Tuning a minibinder against the bacterial UPF0102 protein DRQ33_04895

Target sequence: MSIDKKRPGRQGENMAVKYLTERGYKISHRNWYCRWGELDIIAISPDDVLVFVEVKSGRSKKFGEPVEWITHTKREHLLESARQFILENQIDDVPLRFDVITIDLASGKIKHFINAFGAD

Starting binder sequence: QGFKSVKEFFLMAGYNRIMSKRVDARAAKGEKIDEKVLEEIHKEILKEFPQFEKLFDKAYKFFADGYMAEQRAKQ

Structure prediction before any mutation:
Amino acid sequence: MSIDKKRPGRQGENMAVKYLTERGYKISHRNWYCRWGELDIIAISPDDVLVFVEVKSGRSKKFGEPVEWITHTKREHLLESARQFILENQIDDVPLRFDVITIDLASGKIKHFINAFGAD
Amino acid sequence: QGFKSVKEFFLMAGYNRIMSKRVDARAAKGEKIDEKVLEEIHKEILKEFPQFEKLFDKAYKFFADGYMAEQRAKQ
Repeated sequence: MSIDKKRPGRQGENMAVKYLTERGYKISHRNWYCRWGELDIIAISPDDVLVFVEVKSGRSKKFGEPVEWITHTKREHLLESARQFILENQIDDVPLRFDVITIDLASGKIKHFINAFGAD
Repeated sequence: QGFKSVKEFFLMAGYNRIMSKRVDARAAKGEKIDEKVLEEIHKEILKEFPQFEKLFDKAYKFFADGYMAEQRAKQ
């Protein structure tokens, strides 16, 4: 029995962390909270880019494109949360981006949308 | 891809905040927010910060796409 069965969101997040670490990402933080919300995963890419990763998981194969489920309000909260993270942790002037990972929990299929705010 | 620096990110996040506030203000006055209104607000912001035109044009694209997608989802 999987230890992640207790909370479906945690199961998806654990799968996303494994996916990222297998691809050379270094995980800096998980579930970082501030007054605008939560940053699911904060990582450093193999190319030294600061990456804020939003994880969406479920048992439906109908995730769509990030623009379809990253609402204007959600995007504002992600931007403000990332700004707070950078200020509080005194992050150097480095490149950064926002990624989305979708996970179909029924099939285990993972999709990684790099730079989801700028991707077509 | 993404933001080339924290400074660039802060400017674009600042743009997003100003744009959101002005959109909310127009909506509170009863205006229907469509792409024409979004473009009008964008032009107002560019007049205030002409030195950032290139960066804010990029920020506008992402704001408008997200805003209009959210409006369609509410139908």

The site on DRQ33_04895 includes a helix spanning His72 to Leu87, a strand bearing Leu96 and Phe98, and loops around Asp93 and Gly118. The 75-residue binder faces it with its opening loop and its first and third helices. All structures and binding outcomes here come from computation, not experiment. Each round mutates the parent sequence, meaning the best design so far.

What does Asn16Val do in the binder's first helix? It comes out about level in the prediction and is not kept. Asparagine rests against the target's Leu79, while valine touches both Leu79 and Glu76. The added contact brings no clear benefit.

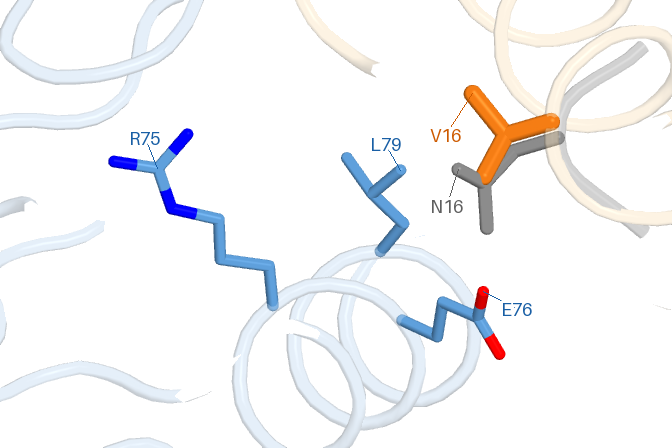
Asn16Val is shown with the old side chain in gray, the new one in orange, and the target's Arg75, Glu76 and Leu79 in blue. Dashes in these pictures mark polar contacts in a single prediction; some don't hold up in repeat predictions, and the text doesn't count them.

How does Phe9Trp/Asn16Leu fare in the same helix? The pair comes out far behind in the prediction. Phe9 had nestled among the target's Leu79, Ala82, Arg83, Ile86, Leu96 and Phe98, and Asn16 beside Leu79, but the variant cannot be placed reliably. Tryptophan may be too large for that pocket, though either mutation could be responsible.

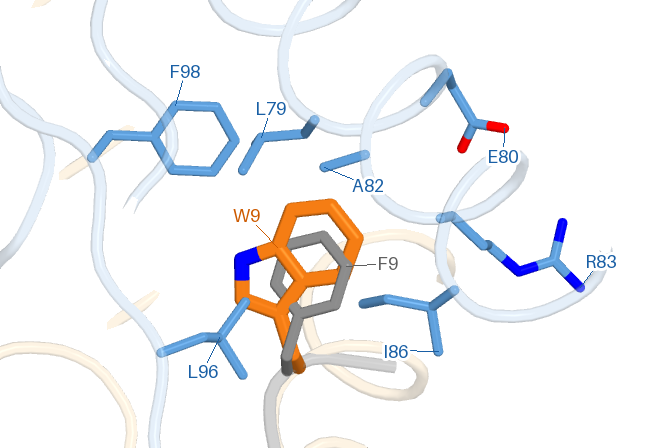
Phe9Trp is shown with target residues including Leu79, Ile86, Leu96 and Phe98.

And Phe9Leu/Arg17Glu, also in the first helix? In the prediction, this comes out far behind. Leu9 retains the target's Ala82, Leu96 and Phe98 but loses Leu79, Arg83 and Ile86. Arg17 only grazed the target's Glu80, whereas Glu17 forms a salt bridge with Arg83. An underfilled pocket plausibly outweighs the new charge pair, although the effects are not separated.

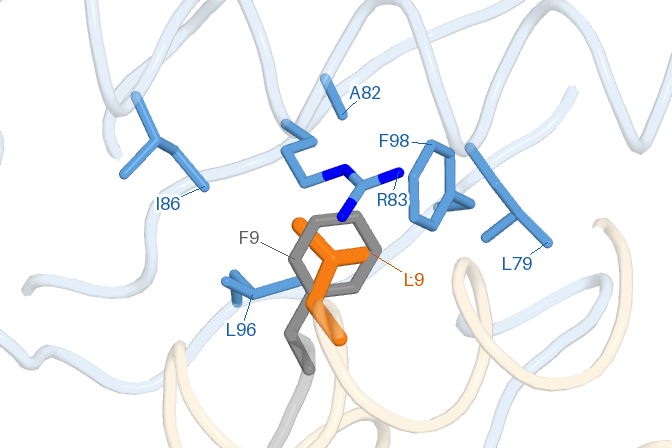
Phe9Leu is shown with the target's Leu79, Ala82, Arg83, Ile86, Leu96 and Phe98.

What happens with Phe3Tyr in the opening loop? The prediction is roughly a tie, so the parent sequence stays. Either ring lies against the target's Leu96 and Phe98, and the backbone hydrogen bond with Leu96 persists. There seems to be room for the hydroxyl, but no reward for it.

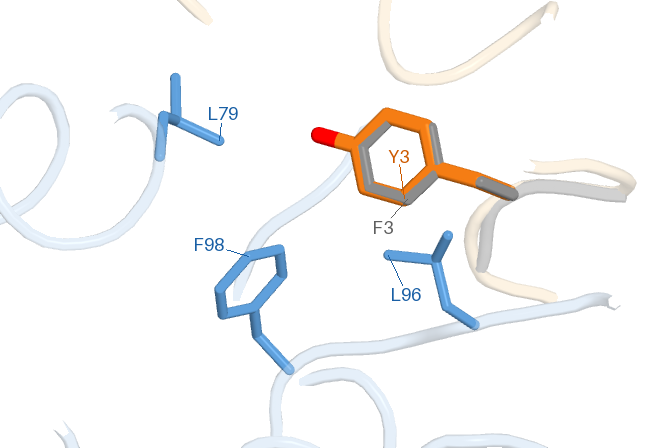
Phe3Tyr is shown with the target's Leu79, Leu96 and Phe98.

Where does Phe3Leu/Phe63Asn, in the opening loop and third helix, land? It comes out far behind in the prediction. Leu3 holds on to the target's Leu96 but not Phe98, and Asn63 only skims the target's His72, where Phe63 had rested. New contacts elsewhere, including a hydrogen bond from binder Ser20 to His72, do not compensate. The loss of either ring could explain the drop.

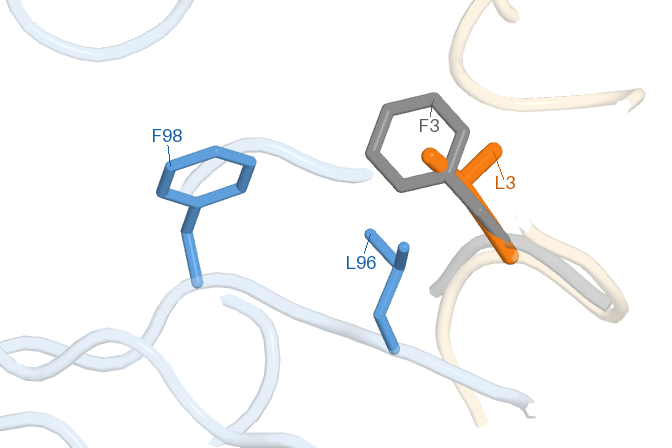
Phe3Leu is shown beside the target's Leu96 and Phe98.

What comes of Gly66Ser/Glu70Gln in the third helix? This pair comes out ahead in the prediction and becomes the parent sequence. Gly66 hardly reached the target's His72, but serine sits against it and hydrogen-bonds to both His72 and Arg75. Gln70 keeps glutamate's hydrogen bonds to the target backbone at His72 and Thr73 while giving up contact with Thr71. Binder Tyr67 also gains a backbone hydrogen bond to His72. The richer polar network probably helps, but neither mutation can claim the gain alone.

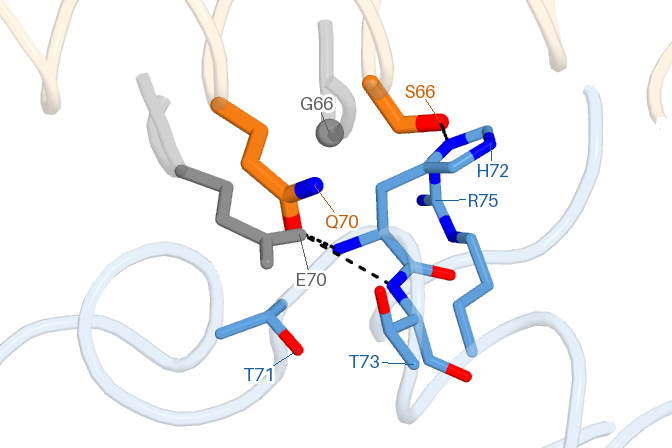
Gly66Ser/Glu70Gln is shown with the target's Thr71, His72, Thr73 and Arg75.

How does Phe62Arg, in the third helix, compare? It comes out far behind the new parent sequence in the prediction. Phe62 lay against the target's Arg75, Phe117 and Gly118. Arginine instead runs along Gly118 and Ala119 to a salt bridge with Asp120, and binder Ser66 and Gln70 lose their hydrogen bonds to the target's His72. A charge pair appears to be a poor exchange for the ring's packing and those bonds.

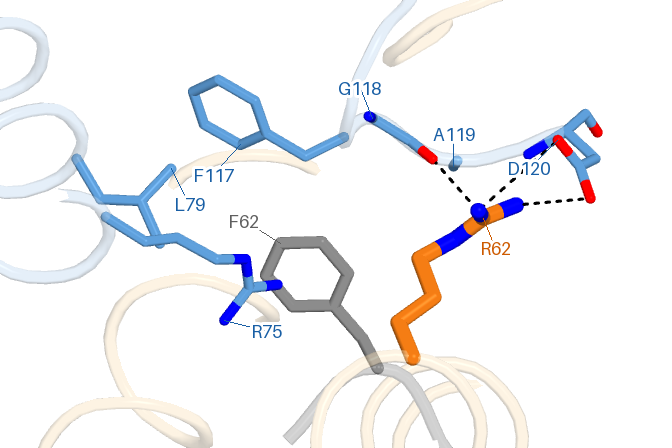
Phe62Arg is shown with target residues including Arg75, Phe117, Gly118 and Asp120.

What about Phe10Trp in the first helix? The variant comes out behind in the prediction. Both rings touch the target's Arg83, Ile86 and Leu87, so the local contacts do not explain the result. Farther away, binder Ser66 loses its hydrogen bond to the target's Arg75, which may or may not matter.

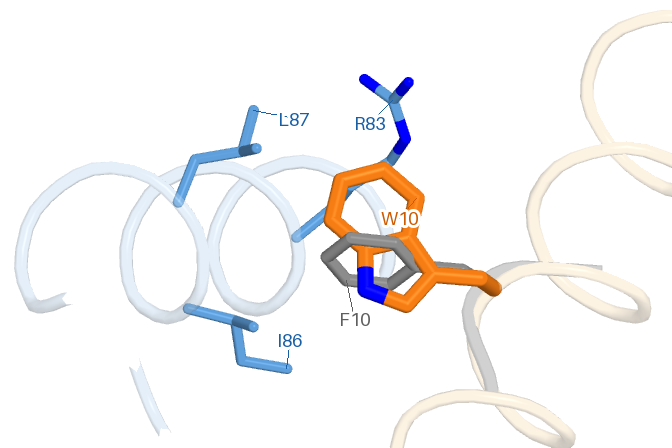
Phe10Trp is shown with the target's Arg83, Ile86 and Leu87.

What follows from Phe3Val/Val6Leu, in the opening loop and first helix? The design comes out far behind in the prediction, with no dependable placement on the target. In the parent sequence, Phe3 and Val6 make backbone hydrogen bonds with the target's Leu96 and Val94 respectively, and Val6 fits against Ile86, Asp93 and Leu96. Removing the ring, enlarging the valine, or both may upset this close pairing.

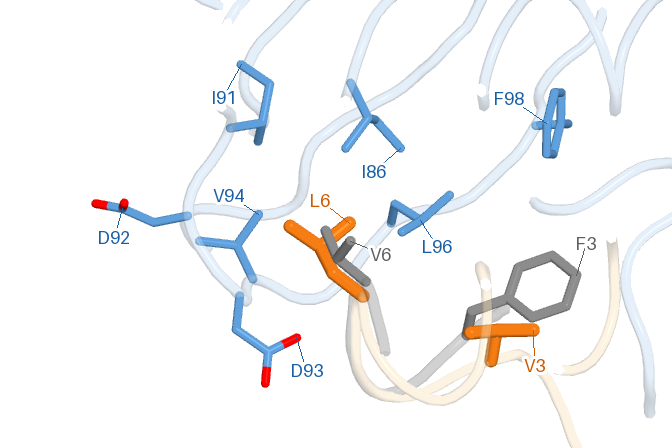
Phe3Val/Val6Leu is laid onto the earlier design's pose, with target residues including Ile86, Asp93, Val94, Leu96 and Phe98.

What does Phe3Tyr do in the current parent sequence? It again comes out about even in the prediction and is set aside. Tyrosine preserves the contacts with the target's Leu96 and Phe98 and also reaches Gly118, suggesting that either ring serves here.

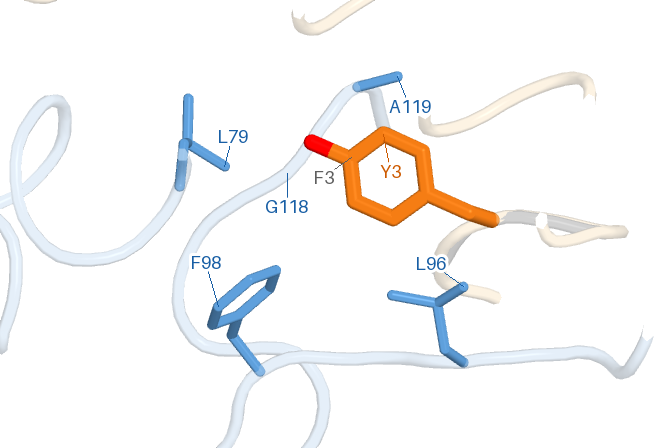
Phe3Tyr is shown with the target's Leu79, Leu96, Phe98, Gly118 and Ala119.

How does Met12Phe fare in the first helix? In the prediction it comes out ahead, and it joins the parent sequence. Methionine only brushed the target's Ala119, whereas phenylalanine presses against Leu79, Gly118 and Ala119. The broad, rigid ring probably fills a gap between the target's helix and loop. The gain comes even though binder Ser66 loses its hydrogen bond to the target's Arg75.

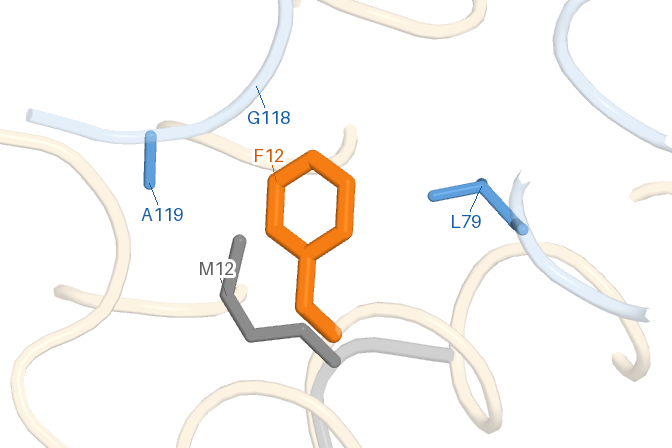
Met12Phe is shown with the target's Leu79, Gly118 and Ala119.

Where does Phe63Leu/Gln70Lys, in the third helix, leave the design? It comes out far behind in the prediction. Leu63 still touches the target's His72, but Lys70 finds no lasting partner, forfeiting glutamine's hydrogen bonds to His72 and Thr73. Binder Ser66 and Tyr67 also lose their bonds to His72. Unlike glutamine or glutamate, a lysine side chain cannot accept hydrogen bonds, which may account for part of the loss.

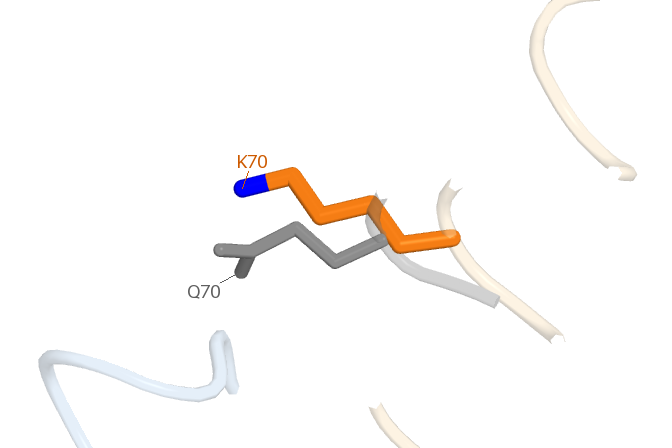
Gln70Lys is shown with the old binder laid onto the new pose and no target residue near enough to draw.

What is the effect of Phe10Leu/Asp24Asn in the first helix? The pair comes out roughly level in the prediction and is not carried forward. Leu10 keeps the target's Arg83 but lets go of Ile86 and Leu87, while position 24 has no stable contact in either form. Binder Phe62 picks up the target's Leu79. The ring at position 10 seems dispensable, at least in this combination.

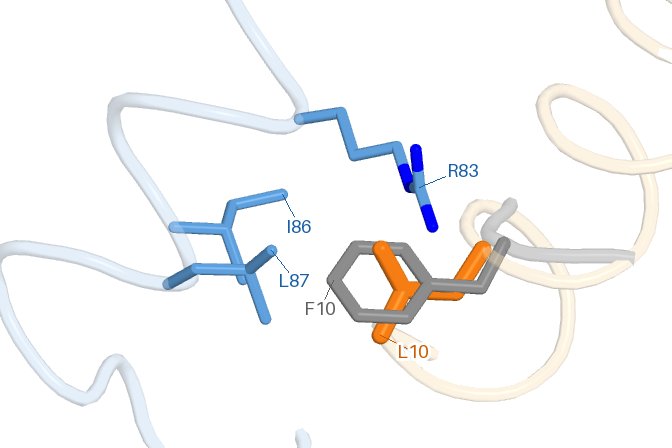
Phe10Leu is shown with the target's Arg83, Ile86 and Leu87.

And Gln1Leu/Gln70Tyr, in the opening loop and third helix? This round comes out far behind in the prediction. Position 1 only skirts the target either way. Tyr70 loses glutamine's hydrogen bonds to the target's His72 and Thr73, and binder Tyr67 loses its bond to His72. Position 70 is the likelier cause, since a bulky ring may be unable to reproduce the amide's bonding geometry.

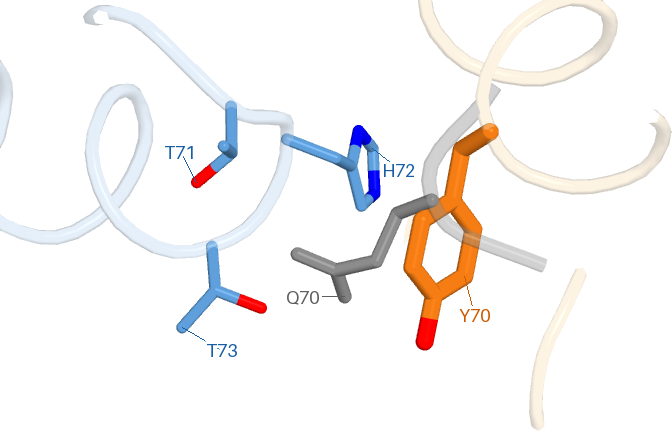
Gln70Tyr is shown with the target's Thr71, His72 and Thr73.

What does Phe3Leu do by itself? It comes out far behind in the prediction. Leucine keeps the backbone bond and side-chain contact with the target's Leu96 but falls short of Phe98, Gly118 and Ala119, and binder Phe62 also parts from Gly118. Given that tyrosine is tolerated, this loop position appears to need the reach of an aromatic ring as well as its hydrophobicity.

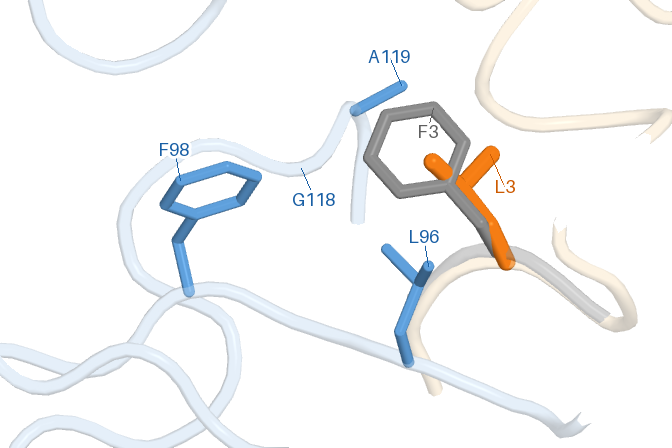
Phe3Leu is shown with the target's Leu96, Phe98, Gly118 and Ala119.

How about Lys4Arg, next along the loop? The two designs come out nearly even in the prediction, and lysine stays. Both positively charged side chains make only glancing contact with the target's Val94 and Pro95, so little changes at the interface.

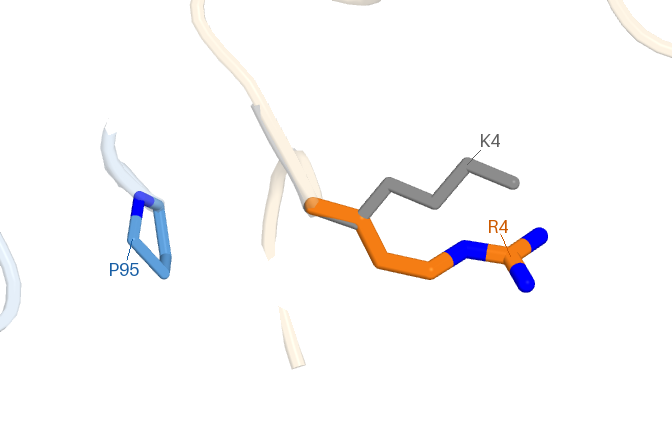
Lys4Arg is shown near the target's Pro95.

What happens with Phe62Asn/Phe63Leu in the third helix? The variant comes out far behind in the prediction. Asn62 trades the ring's packing against the target's Arg75, Phe117 and Gly118 for hydrogen bonds to Arg75 and the Gly118 backbone. Leu63 scarcely meets the target's His72, and binder Ser66 loses its hold there too. The new polar bonds seem unable to replace the lost aromatic surface.

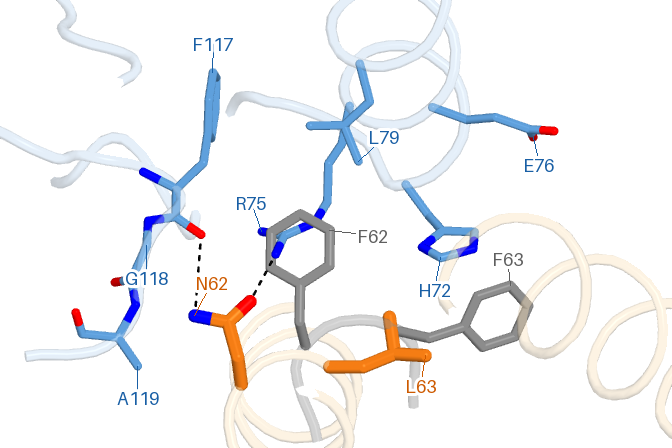
Phe62Asn/Phe63Leu is shown with target residues including His72, Arg75, Phe117 and Gly118.

How does Phe62Val/Tyr67Ser, in the same helix, compare? In the prediction, it comes out far behind the parent sequence. Val62 barely reaches the target's Phe117 and Gly118, and Ser67 lacks tyrosine's contacts with His72. Binder Ser20 also loses its hydrogen bond to the target's Glu76. Both shorter side chains probably leave gaps, though their shares of the loss are unknown.

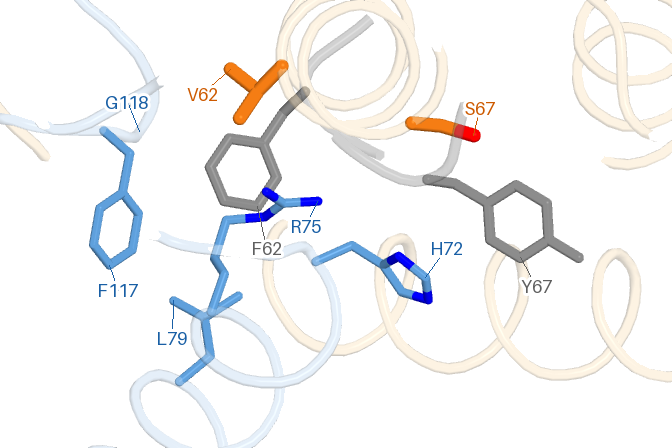
Phe62Val/Tyr67Ser is shown with the target's His72, Arg75, Leu79, Phe117 and Gly118.

What comes of Phe62Tyr/Phe63Leu? These mutations come out far behind in the prediction. Tyr62 retains the target's Phe117 but not Arg75 or Gly118, while Leu63 shifts from the target's His72 to Arg75. Binder Ser66 leaves His72, and binder Ala69 meets the target's Val67. The third helix seems to settle differently, and either mutation could be the cause.

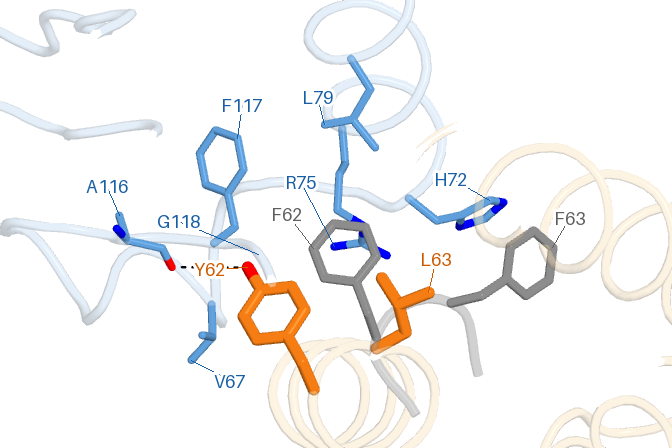
Phe62Tyr/Phe63Leu is shown with target residues including Val67, His72, Arg75 and Phe117.

The best design overall carries Met12Phe/Gly66Ser/Glu70Gln. It comes out far ahead of the starting binder in the prediction, and its interface is modelled with confidence.

Final binder sequence: QGFKSVKEFFLFAGYNRIMSKRVDARAAKGEKIDEKVLEEIHKEILKEFPQFEKLFDKAYKFFADSYMAQQRAKQ

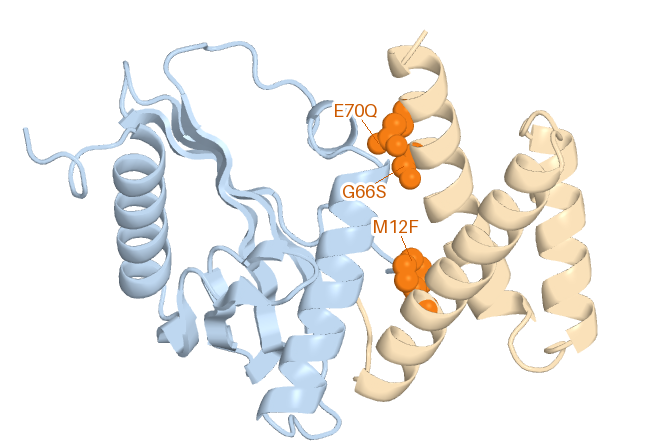
The whole final complex is shown with the target in pale blue, the binder in pale orange and the side chains that differ from the start as orange spheres.

Against this target, the predictions favor aromatic packing beside a network of hydrogen bonds. Binder position 3 does best with phenylalanine or tyrosine over the target's Leu96 and Phe98, and position 12 with phenylalanine between the target's Leu79 and its Gly118 loop. Phenylalanine is also favored at 62, against the target's Arg75, Phe117 and Gly118. Paired mutations suggest, less directly, keeping binder Val6 by the target's Asp93 loop, Phe9 in the pocket between helix and strand, and Phe63 and Tyr67 against the target's His72. Serine at 66 together with glutamine at 70 supplies the favored hydrogen bonds around the target's His72 and Thr73.

The predictions disfavor leucine at binder position 3, tryptophan at 10 and arginine at 62. They also go against paired changes that resize Phe9, replace the third helix's interface rings, or put lysine or tyrosine at 70. Positions 4, 16 and 24 seem to tolerate modest substitutions, as does 10 with leucine, but new salt bridges do not rescue the designs that give up central aromatic packing.